The target is the flagellar export chaperone FliS from Cellvibrionaceae.

Target sequence: MSIAVTQAAVTMEDAGEELTPHQVIQLLLDGALERLDQAALQLRCGREQEAGKLMGKAIGIINGLRESLDFDRGGEMAVKLDTLYGYLIRRLSEAEVDTGEFVLAESCKMLGELKAGWDDMAA

Starting binder sequence: SNIDKASNHMINIVRLFYLKIFMKVGDDELVRLFNELMAKFQEIKGRDLSREEKRELYLEAFREFARKVRELYDDPEIDRILKMMENVVRRF

Backbone model:
């Protein structure tokens, strides 16, 4: 096994806290999910402005994930993810007070399934 | 071109690390600074330059972004993320 494998291992060990792109995406998906869950809680408590702020942060994370897609290397998976992220952004952006809980539940389910699949992939 | 694909790969990784900072402090000024960096990276990417010349320009642009972010946020975790991002750009 080549020097490249040894250098990768040394880099991760030396940093102690250095993250791979796979791990960074795991954290971003968790962060978006947490914000959507908290938005749903705030909306049920009647705190619409706080729910909106949390939804806005989740949209920002999802849009950044979308913009980070590598269509040259990702093929059909990148196209599917682009479609999913675009759908989530549109749904969350269009949510109204009377549909917000449904939209948040739908979004949490879809993003949660994506994260589960992402976590199961080899890094 | 192969240089363009390498630029896109580097930019994507830099964006992923930026999102960790965004999750922590996510305000309008940080977003504005990152958008300025991305605009500079796209301009550099479009120039007819060697890979080594582009790397130096990418690194200069990133260091200016990092300097401004460090002025806004005195935070050891943000500093560590900025160092990881700089390493990504330096290895271009």
């Amino acid at each position: 096994m080549s020097i490249a494998v040894t250098q990768a291992a040394v880099t991760m060990e030396d940093a102690g806290e250095e993250l791979t792109p796979h791990q960074v995406i795991q954290l971003l998906l968790d962060g978006a999910l947490e914000r959507l869950d908290q938005a749903a809680l705030q909306l049920r408590c009647g705190r619409e402005q706080e729910a909106g702020k949390l939804m806005g942060k989740a949209i920002g994370i999802i849009n950044g994930l979308r913009e980070s897609l590598d269509f040259d290397r990702g093929g059909e998976m990148a196209v599917k993810l682009d479609t999913l992220y675009g759908y989530l952004i549109r749904r969350l952006s269009e949510a109204e007070v009377d549909t917000g809980e449904f939209v948040l539940a739908e979004s949490c389910k879809m993003l949660g399934e994506l994260k589960a699949g992402w976590d199961d992939m080899a890094a | 071109s192969n240089i363009d694909k390498a630029s896109n790969h580097m930019i994507n990784i830099v964006r992923l690390f930026y999102l960790k900072i965004f999750m922590k402090v996510g305000d309008d000024e940080l977003v504005r600074l990152f958008n300025e960096l991305m605009a500079k990276f796209q301009e550099i990417k479009g120039r007819d330059l060697s890979r080594e010349e582009k790397r130096e320009l990418y690194l200069e642009a990133f260091r200016e972004f990092a300097r401004k972010v460090r002025e806004l946020y005195d935070d050891p975790e943000i500093d560590r993320i900025l160092k990881m991002m700089e390493n990504v750009v330096r290895r271009f």

Every structure and every change in binding described here was predicted computationally rather than measured.

## Variant 1: H9Q, L16H, K20F

Combining H9Q, L16H and K20F gave a poorer predicted binder than the starting design, which remained the current lead. All three positions lie on the binder's first helix. Leu16 had rested against the target's Ile25 and Ser68, Lys20 against its Val24, and His9 had grazed its Arg73. The variant could not be placed reliably on the target. A polar histidine may suit the surface around Ile25 less well than leucine, although no mutation was tested alone.

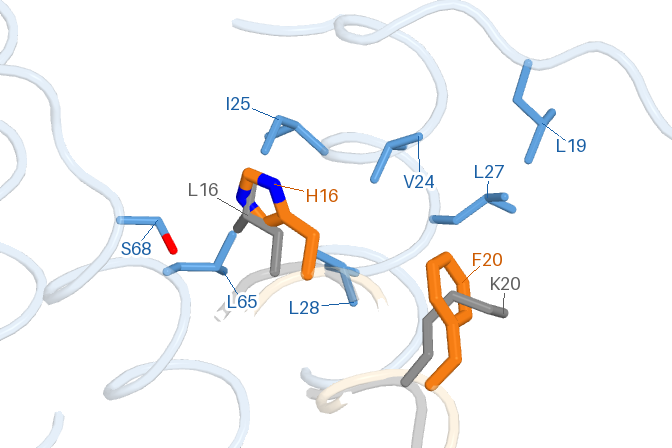
L16H and K20F near the target's Val24, Ile25 and Ser68, with old side chains in gray, new ones in orange and target residues in blue. These views use one predicted model apiece and draw its polar contacts as dashes; some don't hold up in repeat predictions, and the text doesn't count them.

## Variant 2: R15D, L19F, F22W

With R15D, L19F and F22W, the design was a poorer predicted binder. The binder's Arg15 had formed a salt bridge with the target's Glu67 and a hydrogen bond to its backbone, so aspartate plausibly turned attraction into repulsion. Binder Leu19 had lain against the target's Leu28 and Gly64, and Phe22 against its Gly60 and Ile61. Larger side chains might crowd these spots, but no dependable pose emerged to show it.

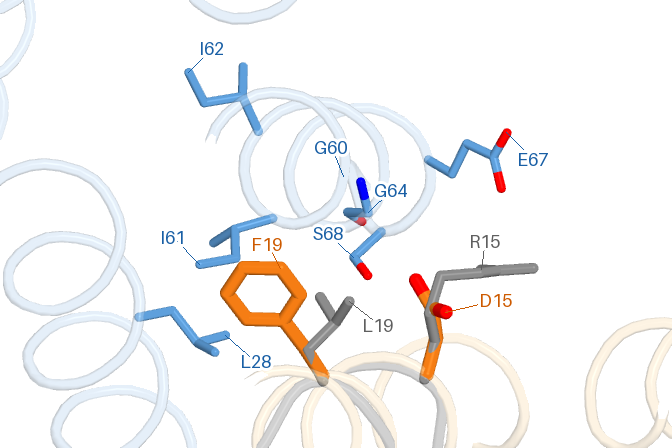
L19F and R15D, overlaid on the earlier pose, beside the target's Leu28, Gly64 and Glu67.

## Variant 3: H9F, L19N, R80T

H9F, L19N and R80T together made a poorer predicted binder, with no trustworthy placement. Asparagine put a polar amide where the binder's Leu19 had met the target's hydrophobic Leu28, a likely cost. The variant also replaced His9, at the fringe near target Arg73, and removed the charge with which Arg80, on the binder's fourth helix, had paired with target Glu17.

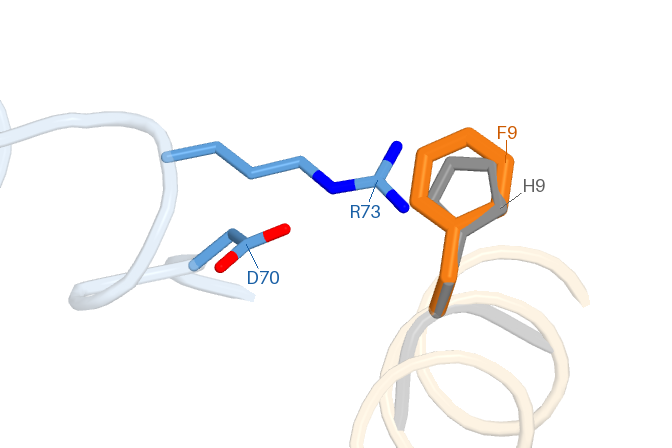
H9F, overlaid on the earlier pose, near the target's Asp70 and Arg73.

## Variant 4: N12R, F17I, R80L

The variant carrying N12R, F17I and R80L was about as good a predicted binder as the current lead, and was not kept. On the binder's first helix, Arg12 still touched the target's Ser68 and gained a salt bridge to its Asp70, but lacked Asn12's hydrogen bond to the Ser68 backbone. Ile17 lost the contact Phe17 had made with target Val24, and Leu80 only brushed target Ala15. The binder shifted, and its Arg15 let go of the target's Glu67 backbone. Gains and losses may have cancelled.

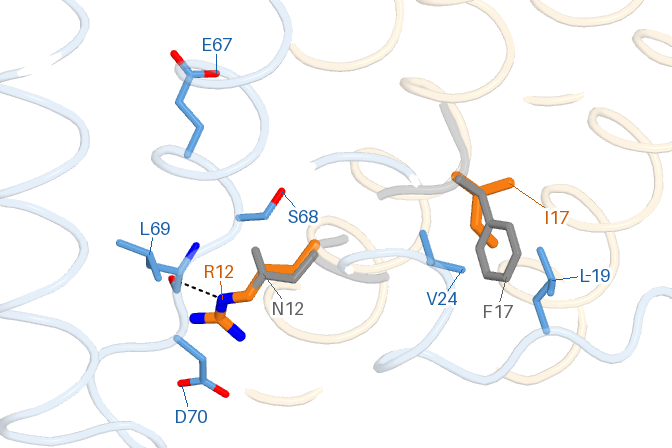
N12R and F17I with the target's Val24, Ser68 and Asp70.

## Variant 5: F22I, R80S

F22I with R80S yielded neither a better nor a poorer predicted binder, so the starting design stayed. Neither new side chain held a steady contact with the target. The pose moved, breaking the hydrogen bonds from binder Arg15 to the target's Glu67 backbone and from the binder's Met23 backbone to target Arg35. Meanwhile, the binder's Lys5, Lys20 and Met84 settled against the target's Asp72, Leu27 and Leu19, respectively, perhaps compensating. For a second time, Arg80's salt bridge appeared dispensable.

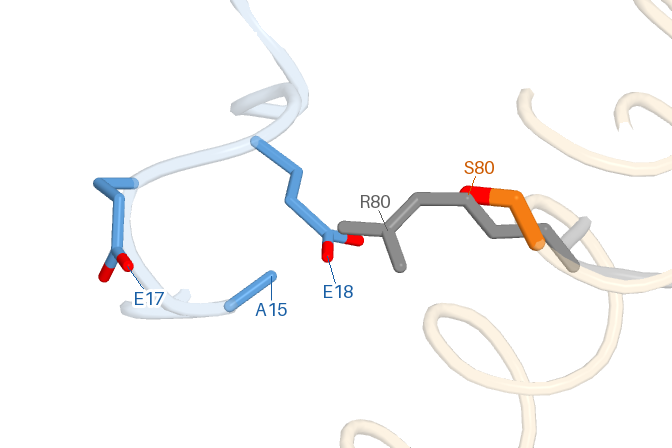
R80S near the target's Ala15, Glu17 and Glu18.

## Variant 6: F22Y, M23E

Pairing F22Y with M23E produced a poorer predicted binder whose position on the target was uncertain. Met23, on the binder's first helix, had nestled against the target's Leu28 and Ile61. Burying a charged glutamate among such hydrocarbon side chains is usually costly, whereas tyrosine merely adds a hydroxyl to the Phe22 ring. That made M23E the likelier cause, though the pair did not prove it.

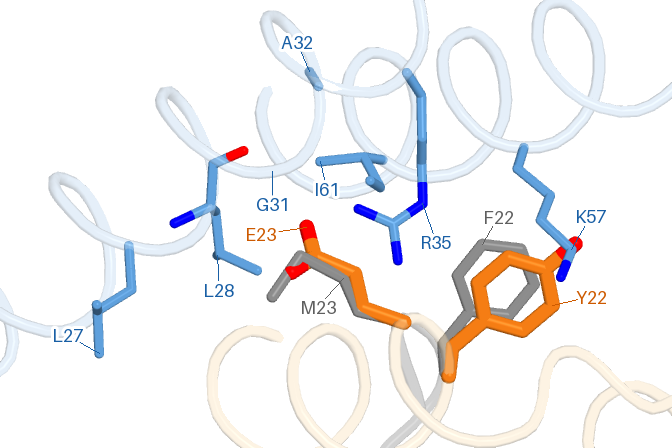
M23E and F22Y, overlaid on the earlier pose, near the target's Leu28, Arg35, Lys57 and Ile61.

## Variant 7: K5P, M38K

K5P and M38K made a better predicted binder, which became the current lead. Met38, on the binder's second helix, had no lasting contact with the target, but Lys38 reached the target's Glu67 to form a salt bridge. The binder's Arg15 also gained a hydrogen bond to target Ser68. Pro5, near the start of the first helix, skimmed target Asp72 just as Lys5 had. The added polar contacts offered a reasonable explanation, but the two mutations were never separated.

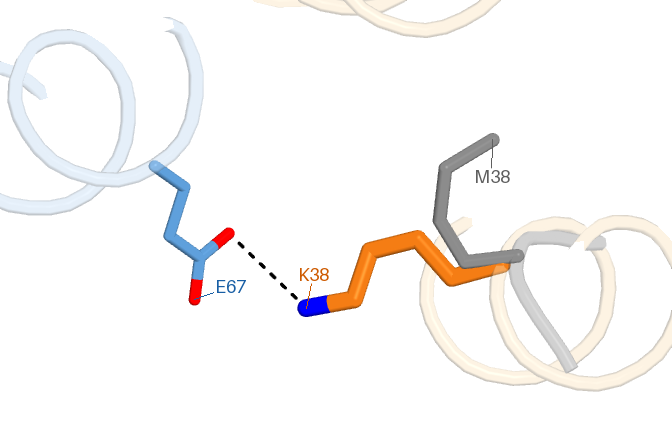
M38K and the target's Glu67.

## Variant 8: N12T, R15W, L19F

Against the current lead, now carrying Pro5 and Lys38, the combination of N12T, R15W and L19F was a far poorer predicted binder. The binder's Asn12 and Arg15 had supplied hydrogen bonds around the target's Glu67 and Ser68. Threonine has a shorter reach than asparagine, and tryptophan cannot form a salt bridge. Phenylalanine again added bulk opposite target Gly64. With no reliable pose, any of these could have been responsible.

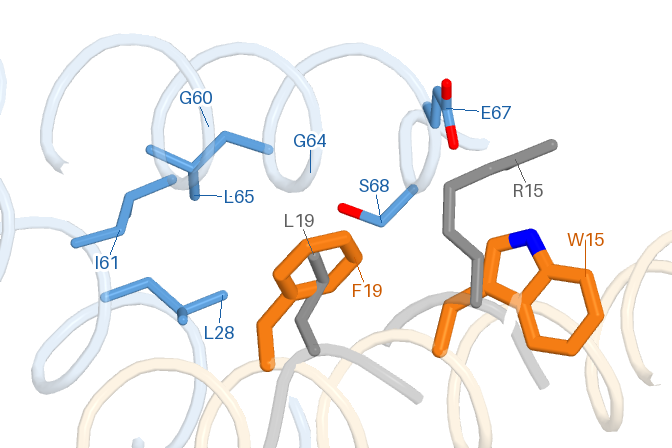
L19F and R15W beside the target's Leu28, Gly64, Glu67 and Ser68.

## Variant 9: F17R, M84Q

A far poorer predicted binder resulted from F17R and M84Q, and it found no convincing docking position. The binder's Phe17 had leaned on target Val24, while Met84, on the fourth helix, had lightly touched target Glu17. Both mutations made a nonpolar side chain polar. Since variant 4 had tolerated losing the Val24 contact, the introduced polarity may have mattered more than that loss.

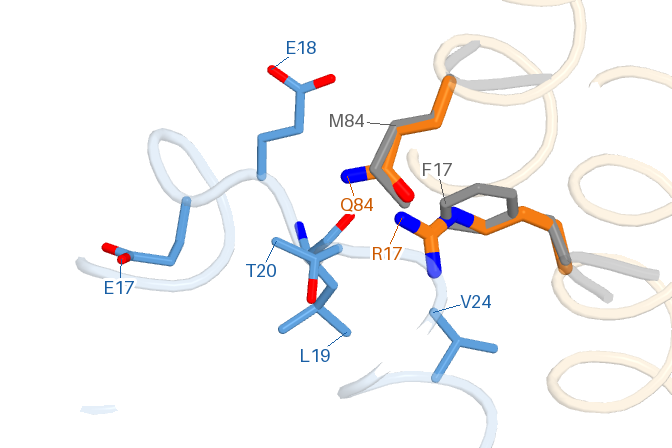
F17R and M84Q, overlaid on the earlier pose, near the target's Glu17, Leu19 and Val24.

## Variant 10: F17L, F22L, M84L

Three leucine substitutions, F17L, F22L and M84L, left the design a much poorer predicted binder without a credible pose. In the current lead, binder Phe22 spread over the target's Lys57, Gly60 and Ile61, and Phe17 covered its Val24. Removing both rings may have cost too much contact surface. Yet isoleucine had been tolerated at each position in separate variants of the starting design, so this explanation was incomplete.

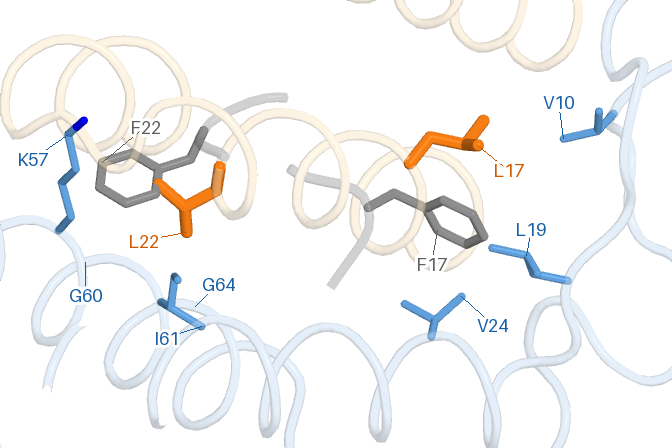
F22L and F17L with the target's Val24, Lys57, Gly60 and Ile61.

## Variant 11: L16V, G26L, M84E

After L16V, G26L and M84E, the design was a far poorer predicted binder and could not be positioned with confidence. Valine is shorter than the binder's Leu16 and less favorable in a helix, so it may have fitted poorly against target Ile25. Gly26, in a binder loop just touching target Lys57, may have needed glycine's backbone freedom. Glu84 also brought negative charge to a position near target Glu17.

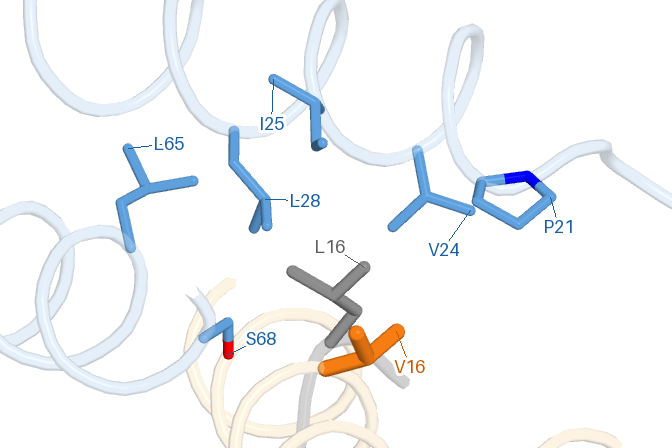
L16V, overlaid on the earlier pose, among the target's Ile25, Leu28, Leu65 and Ser68.

## Variant 12: H9N, F22M

H9N plus F22M was a markedly poorer predicted binder, again lacking a dependable pose. The binder's His9 had made only glancing contact with target Arg73, whereas Phe22 had covered target Gly60 and its neighbors. Glycine leaves a flat patch on a helix, which a ring may cover better than flexible methionine does. Still, variant 5 had managed without the ring, and the effect of H9N was unknown.

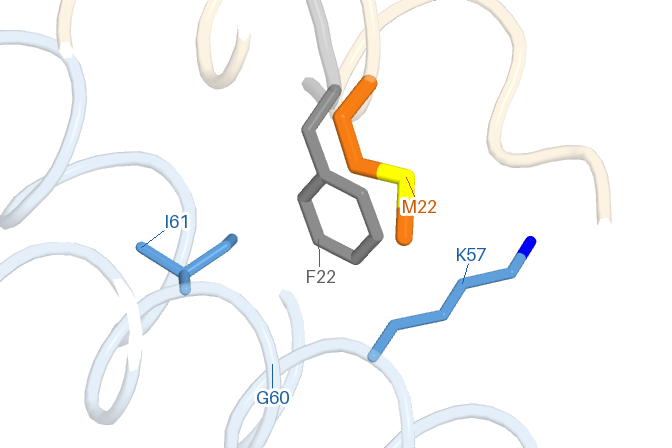
F22M facing the target's Lys57, Gly60 and Ile61.

## Variant 13: M23W, R80Q

Introducing M23W and R80Q gave a far poorer predicted binder, with no clear placement. The binder's Arg80 no longer had a stable target contact in the current lead, which pointed toward position 23. There, tryptophan may have been too large for the space by the target's Leu28 and Ile61, where the binder's backbone also came close enough to hydrogen-bond with target Arg35.

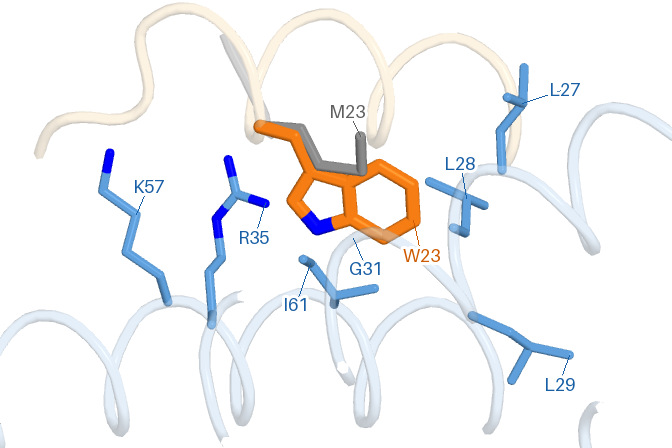
M23W, overlaid on the earlier pose, near the target's Leu28, Gly31, Arg35 and Ile61.

## Variant 14: M23V, R80M

The pair M23V and R80M also proved a far poorer predicted binder. No reliable complex emerged, and binder position 80 again had no steady target contact to lose. Valine kept position 23 hydrophobic, but its short, branched side chain may not have reached the target's Leu28 and Ile61 as methionine had.

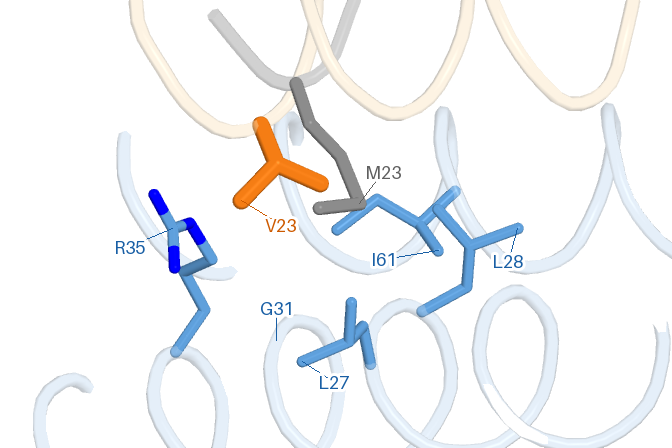
M23V near the target's Leu28, Arg35 and Ile61.

## Variant 15: L16M, M23S

With L16M and M23S, the design became a much poorer predicted binder and its pose was unresolved. Small, polar serine probably left the target's Leu28 and Ile61 poorly covered. Methionine at binder position 16 was a milder change, but it may have fitted the target's Ile25 and Ser68 less snugly than leucine.

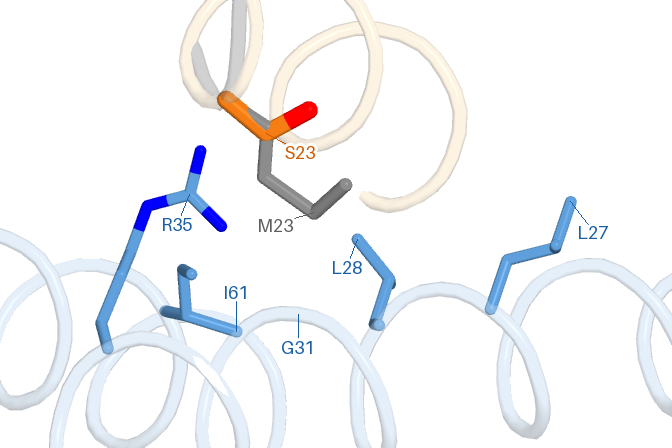
M23S, overlaid on the earlier pose, near the target's Leu28, Gly31 and Ile61.

## Variant 16: K20L, F22Y, M23L

K20L, F22Y and M23L together made a far better predicted binder, which took over as the current lead. Where the binder's Lys20 had touched the target's Leu19 and Val24, Leu20 lay against Val24, Leu27 and Leu28, an entirely hydrophobic patch. Binder Leu23 met the target's Gly31, Arg35 and Ile61, giving up Leu28 but keeping the backbone hydrogen bond to Arg35. Tyr22 retained phenylalanine's contacts.

Elsewhere, the binder's Ile13, Phe17 and Leu19 gained contacts with the target's Pro21, Leu19 and Ile61, respectively, although Lys38 lost its salt bridge. A closer hydrophobic fit along the first helix was the likely reason, with no single mutation shown to deserve the credit. Tyrosine's presence here strengthened the case against M23E in variant 6.

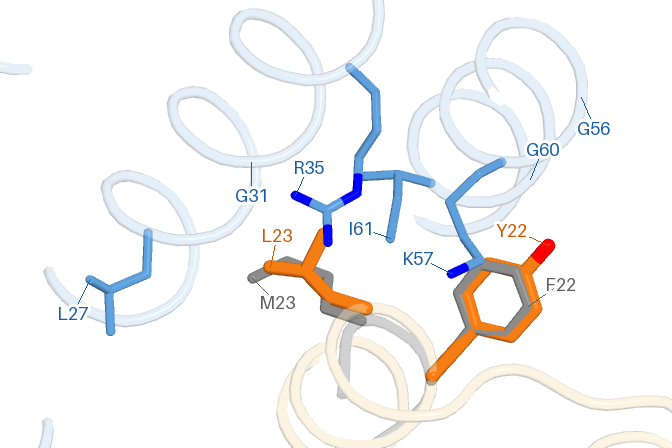
M23L and F22Y against the target's Gly31, Arg35, Lys57, Gly60 and Ile61.

## Variant 17: L16Y, M84W

Adding L16Y and M84W resulted in a poorer predicted binder, and both were dropped. The binder's Tyr16 kept leucine's contacts with the target's Ile25 and Ser68 and added Leu65. Trp84 extended beyond target Leu19 to Met12 and Glu18, and the salt bridge from binder Lys38 to target Glu67 returned. These contacts did not explain the decline: touching more of the target did not guarantee a better prediction.

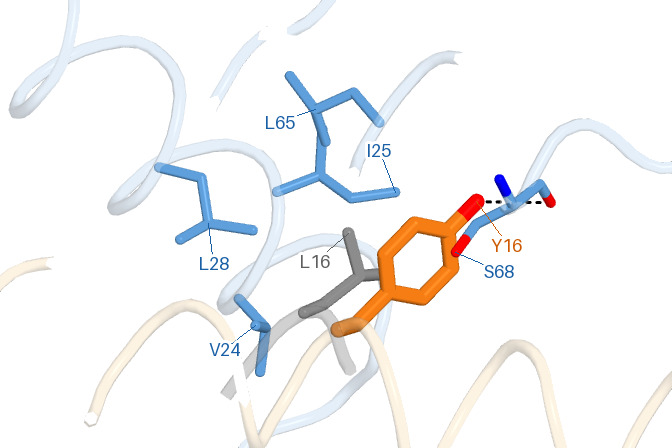
L16Y among the target's Ile25, Leu65 and Ser68.

## The resulting design

The best design was variant 16, carrying K5P, M38K, K20L, F22Y and M23L. It was a far better predicted binder than the starting design, with a confidently modelled interface.

Final binder sequence: SNIDPASNHMINIVRLFYLLIYLKVGDDELVRLFNELKAKFQEIKGRDLSREEKRELYLEAFREFARKVRELYDDPEIDRILKMMENVVRRF

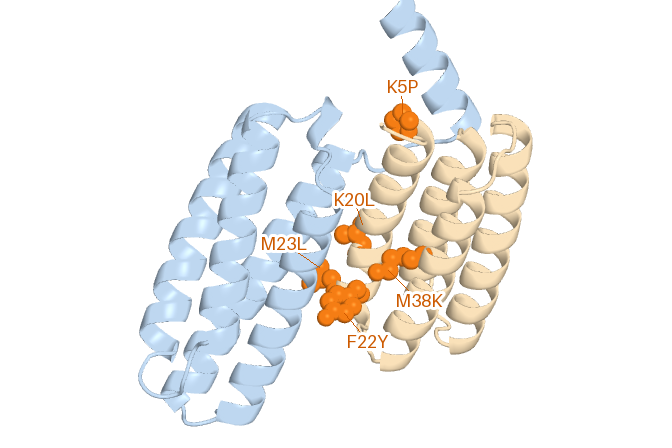
The final complex, with the target in pale blue, the binder in pale orange and side chains that differ from the start as orange spheres.

## What the predictions favored

The predictions favored a binder whose first helix laid medium-sized hydrophobic side chains along the target's Val24, Ile25, Leu27, Leu28 and Ile61. Leucine filled this role at binder positions 16, 19, 20 and 23. Position 23 looked particularly selective: leucine and methionine were accommodated, while every variant with glutamate, serine, valine or tryptophan there fared worse. The best design also had rings at 17 and 22, facing the target's Val24 and Gly60, although isoleucine was tolerated at each in shifted poses.

Beside this hydrophobic strip, the predictions favored polar partners for the target's Glu67 and Ser68, chiefly binder Arg15, supported by Asn12. At the edges, the binder's Asn2, His9 and Arg91 paired with the target's Asp72, Arg73 and Glu18. The salt bridges from binder positions 38 and 80 appeared optional.

Because mutations always came in groups, the cautions are inferences. The predictions argued against replacing Arg15, putting polar side chains at binder positions 16, 17, 19 or 23, and forcing large rings into positions 16, 19 or 23.